Q: The target is a bacterial HNH domain-containing protein: MAYKNIEDRKAASKRHYYANKLKYLERNQKYRKYIKDLVRDIKEKTPCADCGVNYPYYVMDFDHLENQEKSNIISFFAQTGRVGALKLELAKCEVVCSNCHRARTHKRLE

The starting antibody Fv is: VH: QVKLVESGGGVVQPGRSLRLSCEASGFTDTLTFTHWVRQAPGKGLEWVAVISFGGSSKYYADSVKGRFTISRDNSKNTVFMQMDSLRAEDTAVYYCHRDGFVFKHGLDYWGQGTLVTVSS VL: DIQMTQSPSTLSASVGDRVTITCRASQFILMFLAWYQQKPGKAPKLLIYKASTLASGVPSRFSGSGSETHFTLTISSLQPDDVATYYCQEDEFLGWTFGQGTKVEIK

How does it sit?

A: All structures and outcomes here are model predictions, not measurements. Numbering is sequential along each chain. HC and LC mark the binder's heavy and light chains, and residues without either label are the target's.

The Fv covers a mostly helical surface. CDR-H2 follows the helix from K30 to K45, while CDR-H3 meets I42, K87, L90 and A91. In CDR-L3, LC E92 forms a salt bridge with R82 and hydrogen bonds to the backbone from V83 to A85, and LC F93 and LC L94 lean on Y31.

Q: Tighter or looser predicted binding after HC L31H, HC S56N, HC Y59Q and LC F93Q?

A: Looser, with no reliable pose. HC L31 and HC S56 were peripheral, but HC Y59 and LC F93 both lay against Y31. Losing two rings there may be the cost, though no mutation is isolated.

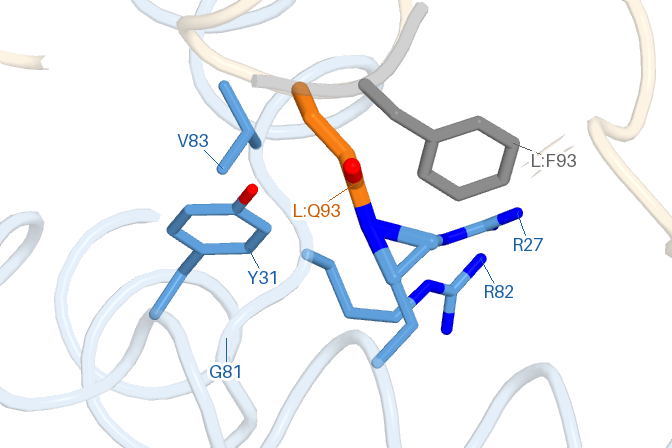
LC F93Q near R27 and Y31, with the old side chain gray, the new one orange and target residues blue. Here and below, any dashes link polar atoms that lie close in one sampled model; only those that persist from model to model count as bonds in the text.

Q: Does HC L31N alone weaken or strengthen the modelled association?

A: Neither. This CDR-H1 leucine only grazed T46, and asparagine finds no steady partner. The hydrogen bond from HC Y59 to K30 also goes, at no apparent cost.

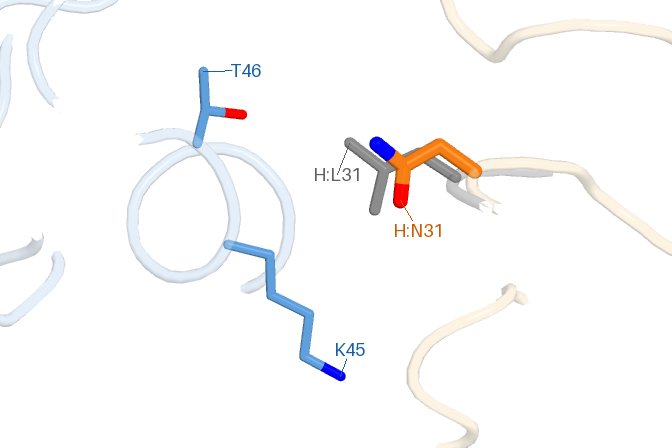
HC L31N near K45 and T46.

Q: Is HC H105R tolerated without loss of predicted affinity?

A: Yes, it is about unchanged. The CDR-H3 histidine rested against K87, whereas arginine merely brushes K87 and L88, so that contact seems dispensable.

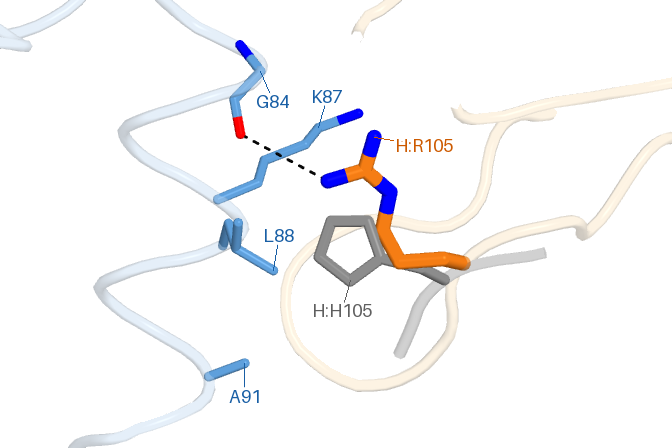
HC H105R near K87 and L88.

Q: What is the computed verdict on LC E92Y with LC F93H?

A: Looser, and the placement is uncertain. Tyrosine lacks the charge that paired with R82, and histidine puts a more polar ring where phenylalanine met R27 and Y31. The missing acid is a plausible cause, but either could contribute.

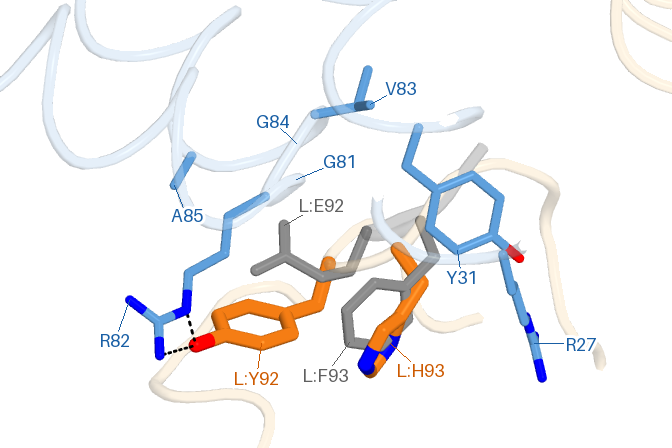
LC E92Y and LC F93H near R27, Y31 and R82.

Q: Is binding predicted to be tighter or looser after HC S57E?

A: Looser, with no dependable pose. This CDR-H2 serine nestled against Y34 and hydrogen bonded to the L38 backbone. Glutamate is probably too long, and brings negative charge toward D37 and D41.

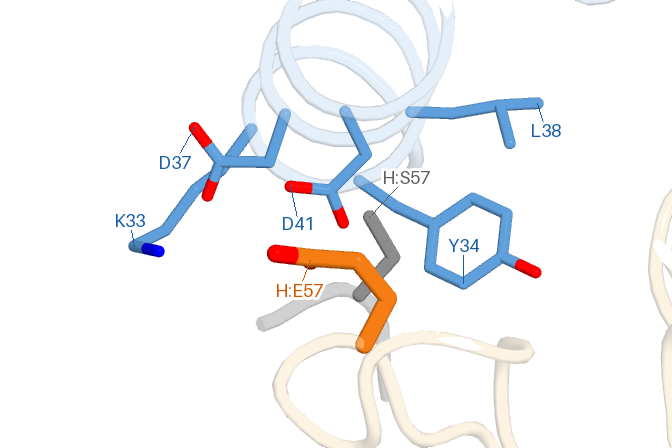
HC S57E near Y34, D37, L38 and D41.

Q: Does HC F103L weaken or strengthen the predicted association?

A: It does neither. The CDR-H3 ring covered L90 and A91, and leucine just reaches A91, suggesting this patch contributes little.

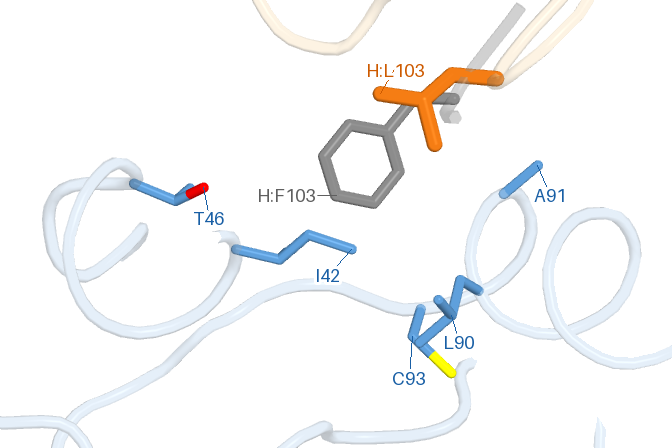
HC F103L near L90 and A91.

Q: Are HC H105Y and LC F93I tolerated in the model?

A: Yes, predicted affinity holds about level. Tyrosine only skims K87, while isoleucine keeps phenylalanine's contacts with R27 and Y31, so an aromatic ring seems optional there. CDR-L1 gains contacts and HC Y59 loses its bond to K30. The starting design remains the baseline.

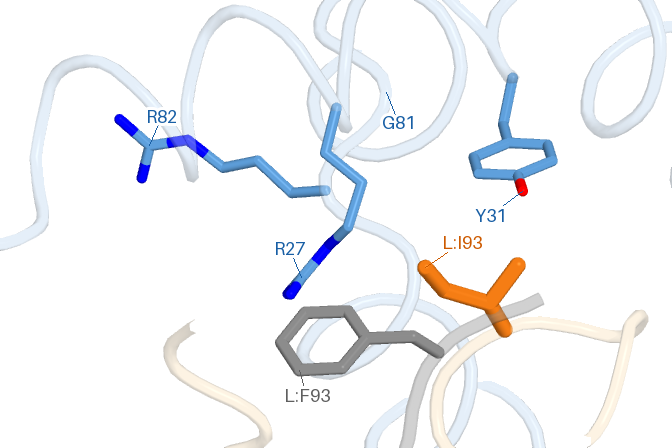
LC F93I near R27 and Y31.

Q: And the predicted verdict on HC S56N with HC V102N?

A: Tighter, and this becomes the baseline. HC S56 hardly reached D37 and D41, but the longer asparagine lies against D41 and hydrogen bonds to it. HC N102 gives up valine's contacts with I42 and L90, and HC Y59 again releases K30. The new bond may explain the gain, though the mutations come together.

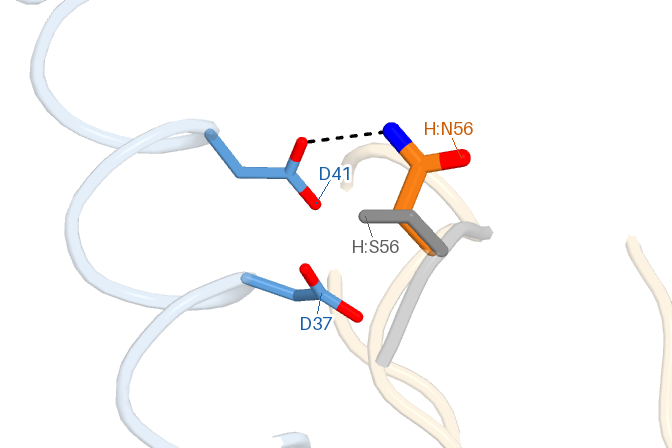
HC S56N near D37 and D41.

Q: Tighter or looser in the model after HC S52G?

A: Tighter, so it is carried forward. In the baseline this serine hydrogen bonded to D41, and glycine makes no lasting contact. HC N56 now also meets D37, while HC S57 loses a bond to the Y34 backbone. CDR-H2 may settle differently, but the contacts don't really explain the gain.

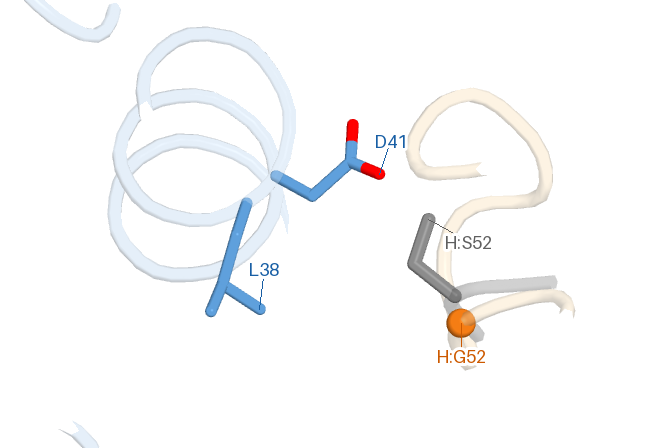
HC S52G near L38 and D41.

Q: Do HC F53R, HC S57F, HC K58H and LC F28N weaken or strengthen the computed association?

A: They weaken it greatly, leaving no convincing pose. HC F53 spanned D41, I42 and K45, LC F28 met Y3, A12 and H16, and HC K58 was marginal beside Y34. Both rings go, and a bulky one enters the serine's close fit against the helix. Any of these could matter.

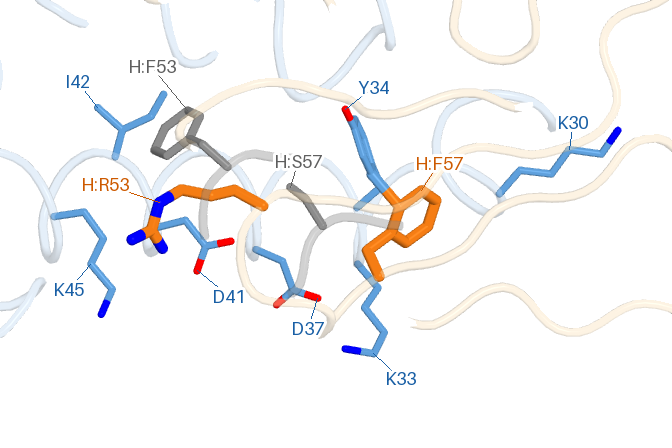
HC F53R and HC S57F near Y34, D41, I42 and K45.

Q: Are LC L30T and LC F32M tolerated without loss of modelled affinity?

A: Yes, it stays about the same. LC position 30 remains peripheral. Methionine keeps only G84 of the ring's contacts with G84, A85 and L88, and LC E92 loses its side-chain bonds to the G84 and A85 backbone. This edge appears forgiving.

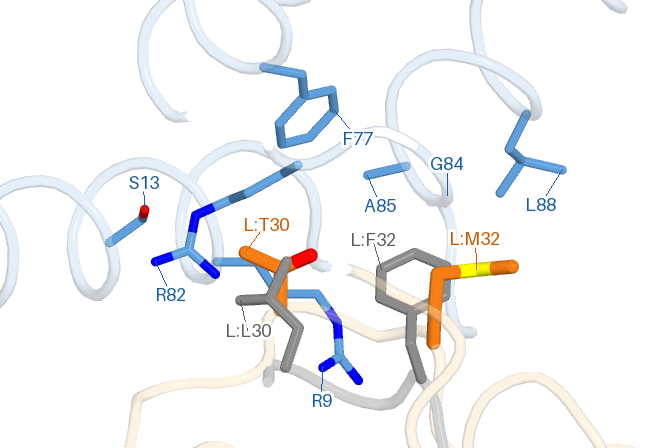
LC F32M and LC L30T near R82, G84, A85 and L88.

Q: HC Y59N with LC F93V: tighter, looser or the same, as predicted?

A: Much looser, and the pose shifts. HC Y59 lay against K30 and Y31, whereas asparagine scarcely reaches Y34. Valine keeps R27 and Y31 but loses R82, and CDR-L1 sheds contacts. Since the similar isoleucine was tolerated, the lost tyrosine is the likelier cause.

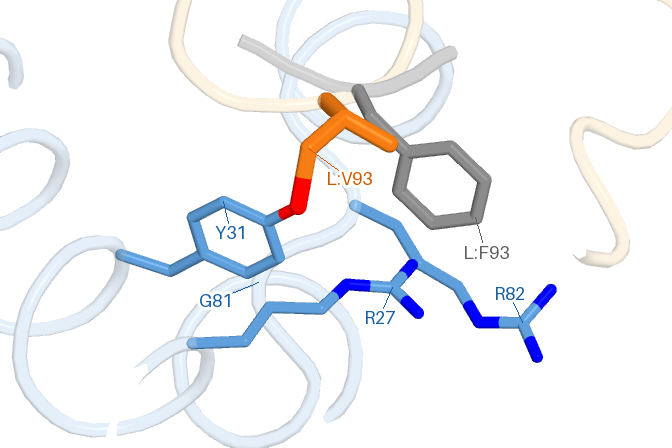
LC F93V near R27, Y31 and R82.

Q: Is tighter or looser binding expected after HC G54K and LC F93K?

A: Tighter, giving a new baseline with a shifted pose. Glycine offered little to D41 and K45, but HC K54 runs along D41 and forms a salt bridge with E44, complementing the acidic helix face. LC K93 leaves R27 and hydrogen bonds to Y31, though its charge sits near the like charge of R82. Neither lysine can be credited alone.

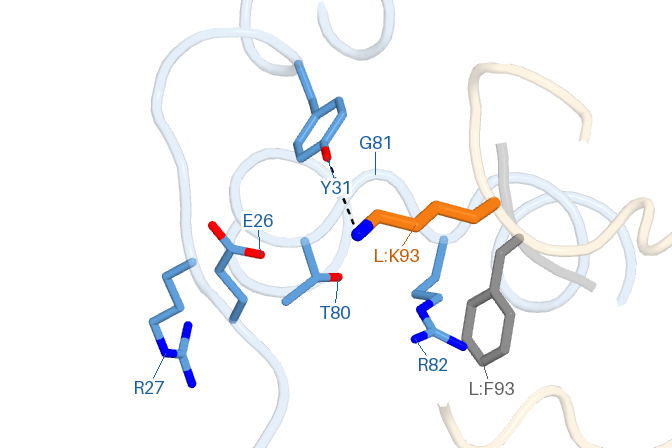
LC F93K near R27, Y31 and R82.

Q: Do HC N56D and HC S57G weaken or strengthen the predicted association?

A: They weaken it sharply, and no trustworthy pose emerges. Aspartate would face D37 and D41 with a like charge, where asparagine could donate a hydrogen bond. Glycine removes the side chain that touched Y34 and may loosen the loop.

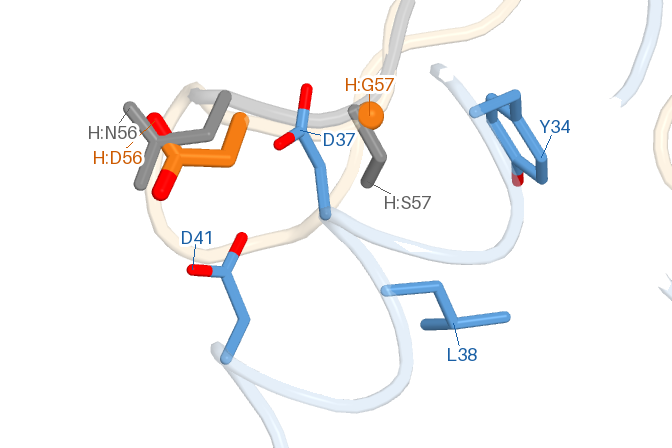
HC N56D and HC S57G laid onto the baseline's pose, near Y34, D37 and D41.

Q: Are HC F101L, LC M31N, LC F32L and LC E92D tolerated without loss of predicted affinity?

A: Yes, it even improves, and all four join the baseline. HC L101 keeps I42 and K87 while dropping L90 and A91. LC L32 keeps G84 and L88 but drops A85, and LC N31, like the methionine, only grazes L88. LC D92 preserves the R82 salt bridge and backbone bonds. HC K54 gains K45, while CDR-L1 loses bonds to R82. Smaller side chains may seat better, but the contacts give no clear reason.

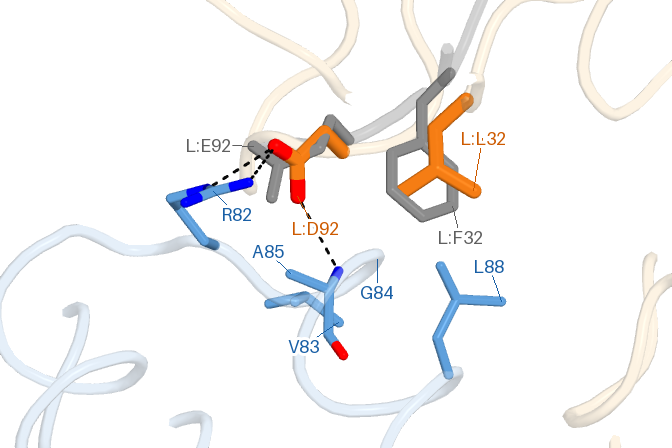
LC E92D and LC F32L near R82, G84, A85 and L88.

Q: What is the modelled verdict on HC S57G with HC G100H?

A: Far looser, without a credible pose. The serine's hydrogen bonds to the Y34 and L38 backbone are given up, and histidine may crowd CDR-H3 where glycine sat just within reach of K87. Every mutant replacing this serine fares worse, though only HC S57E tests it alone.

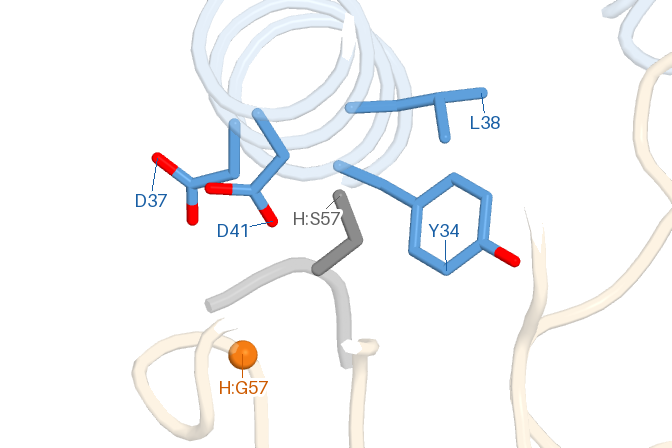
HC S57G near Y34 and L38.

Q: Which design comes out best overall?

A: The one carrying HC S52G, HC G54K, HC S56N, HC F101L, HC V102N, LC M31N, LC F32L, LC E92D and LC F93K. It is predicted to bind far better than the start, with a confidently modelled interface.

Its sequence is: VH: QVKLVESGGGVVQPGRSLRLSCEASGFTDTLTFTHWVRQAPGKGLEWVAVIGFKGNSKYYADSVKGRFTISRDNSKNTVFMQMDSLRAEDTAVYYCHRDGLNFKHGLDYWGQGTLVTVSS VL: DIQMTQSPSTLSASVGDRVTITCRASQFILNLLAWYQQKPGKAPKLLIYKASTLASGVPSRFSGSGSETHFTLTISSLQPDDVATYYCQEDDKLGWTFGQGTKVEIK

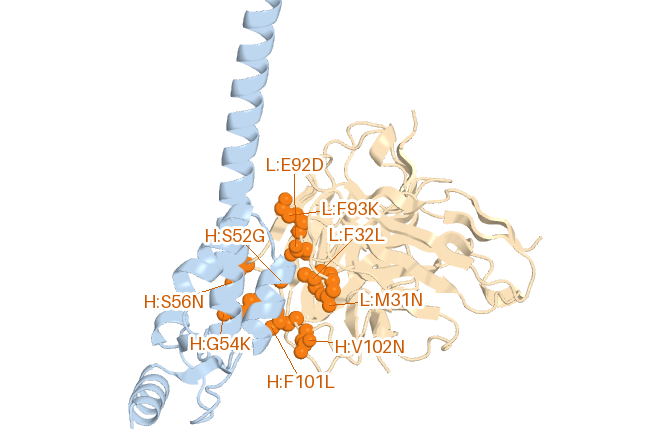
The whole final complex, with the target pale blue, the binder pale orange and side chains that differ from the start as orange spheres.

Q: What does this target want from a binder?

A: The predictions favor a CDR-H2 fitted closely to the helix, with a small serine at HC 57 bonding to the backbone and a tyrosine at HC 59 across K30, Y31 and Y34. The acidic stretch of D37, D41 and E44 appears to suit a neutral hydrogen bond donor at HC 56 and a lysine at HC 54, with glycine preferred to serine at HC 52.

Across the site, the predictions favor an acid at LC 92 for R82, within a loop that bonds to the backbone from V83 to A85. Hydrophobic side chains at HC 33, HC 53, HC 101, LC 32 and LC 94 cover Y31, L38, I42 and L88. HC 31, HC 103 and HC 105 look permissive, and LC 93 need not be aromatic.

The changes to avoid, mostly inferred from combined mutations, are acids facing D37 and D41, bulk or glycine at HC 57, and loss of the HC 59 ring or the LC 92 charge.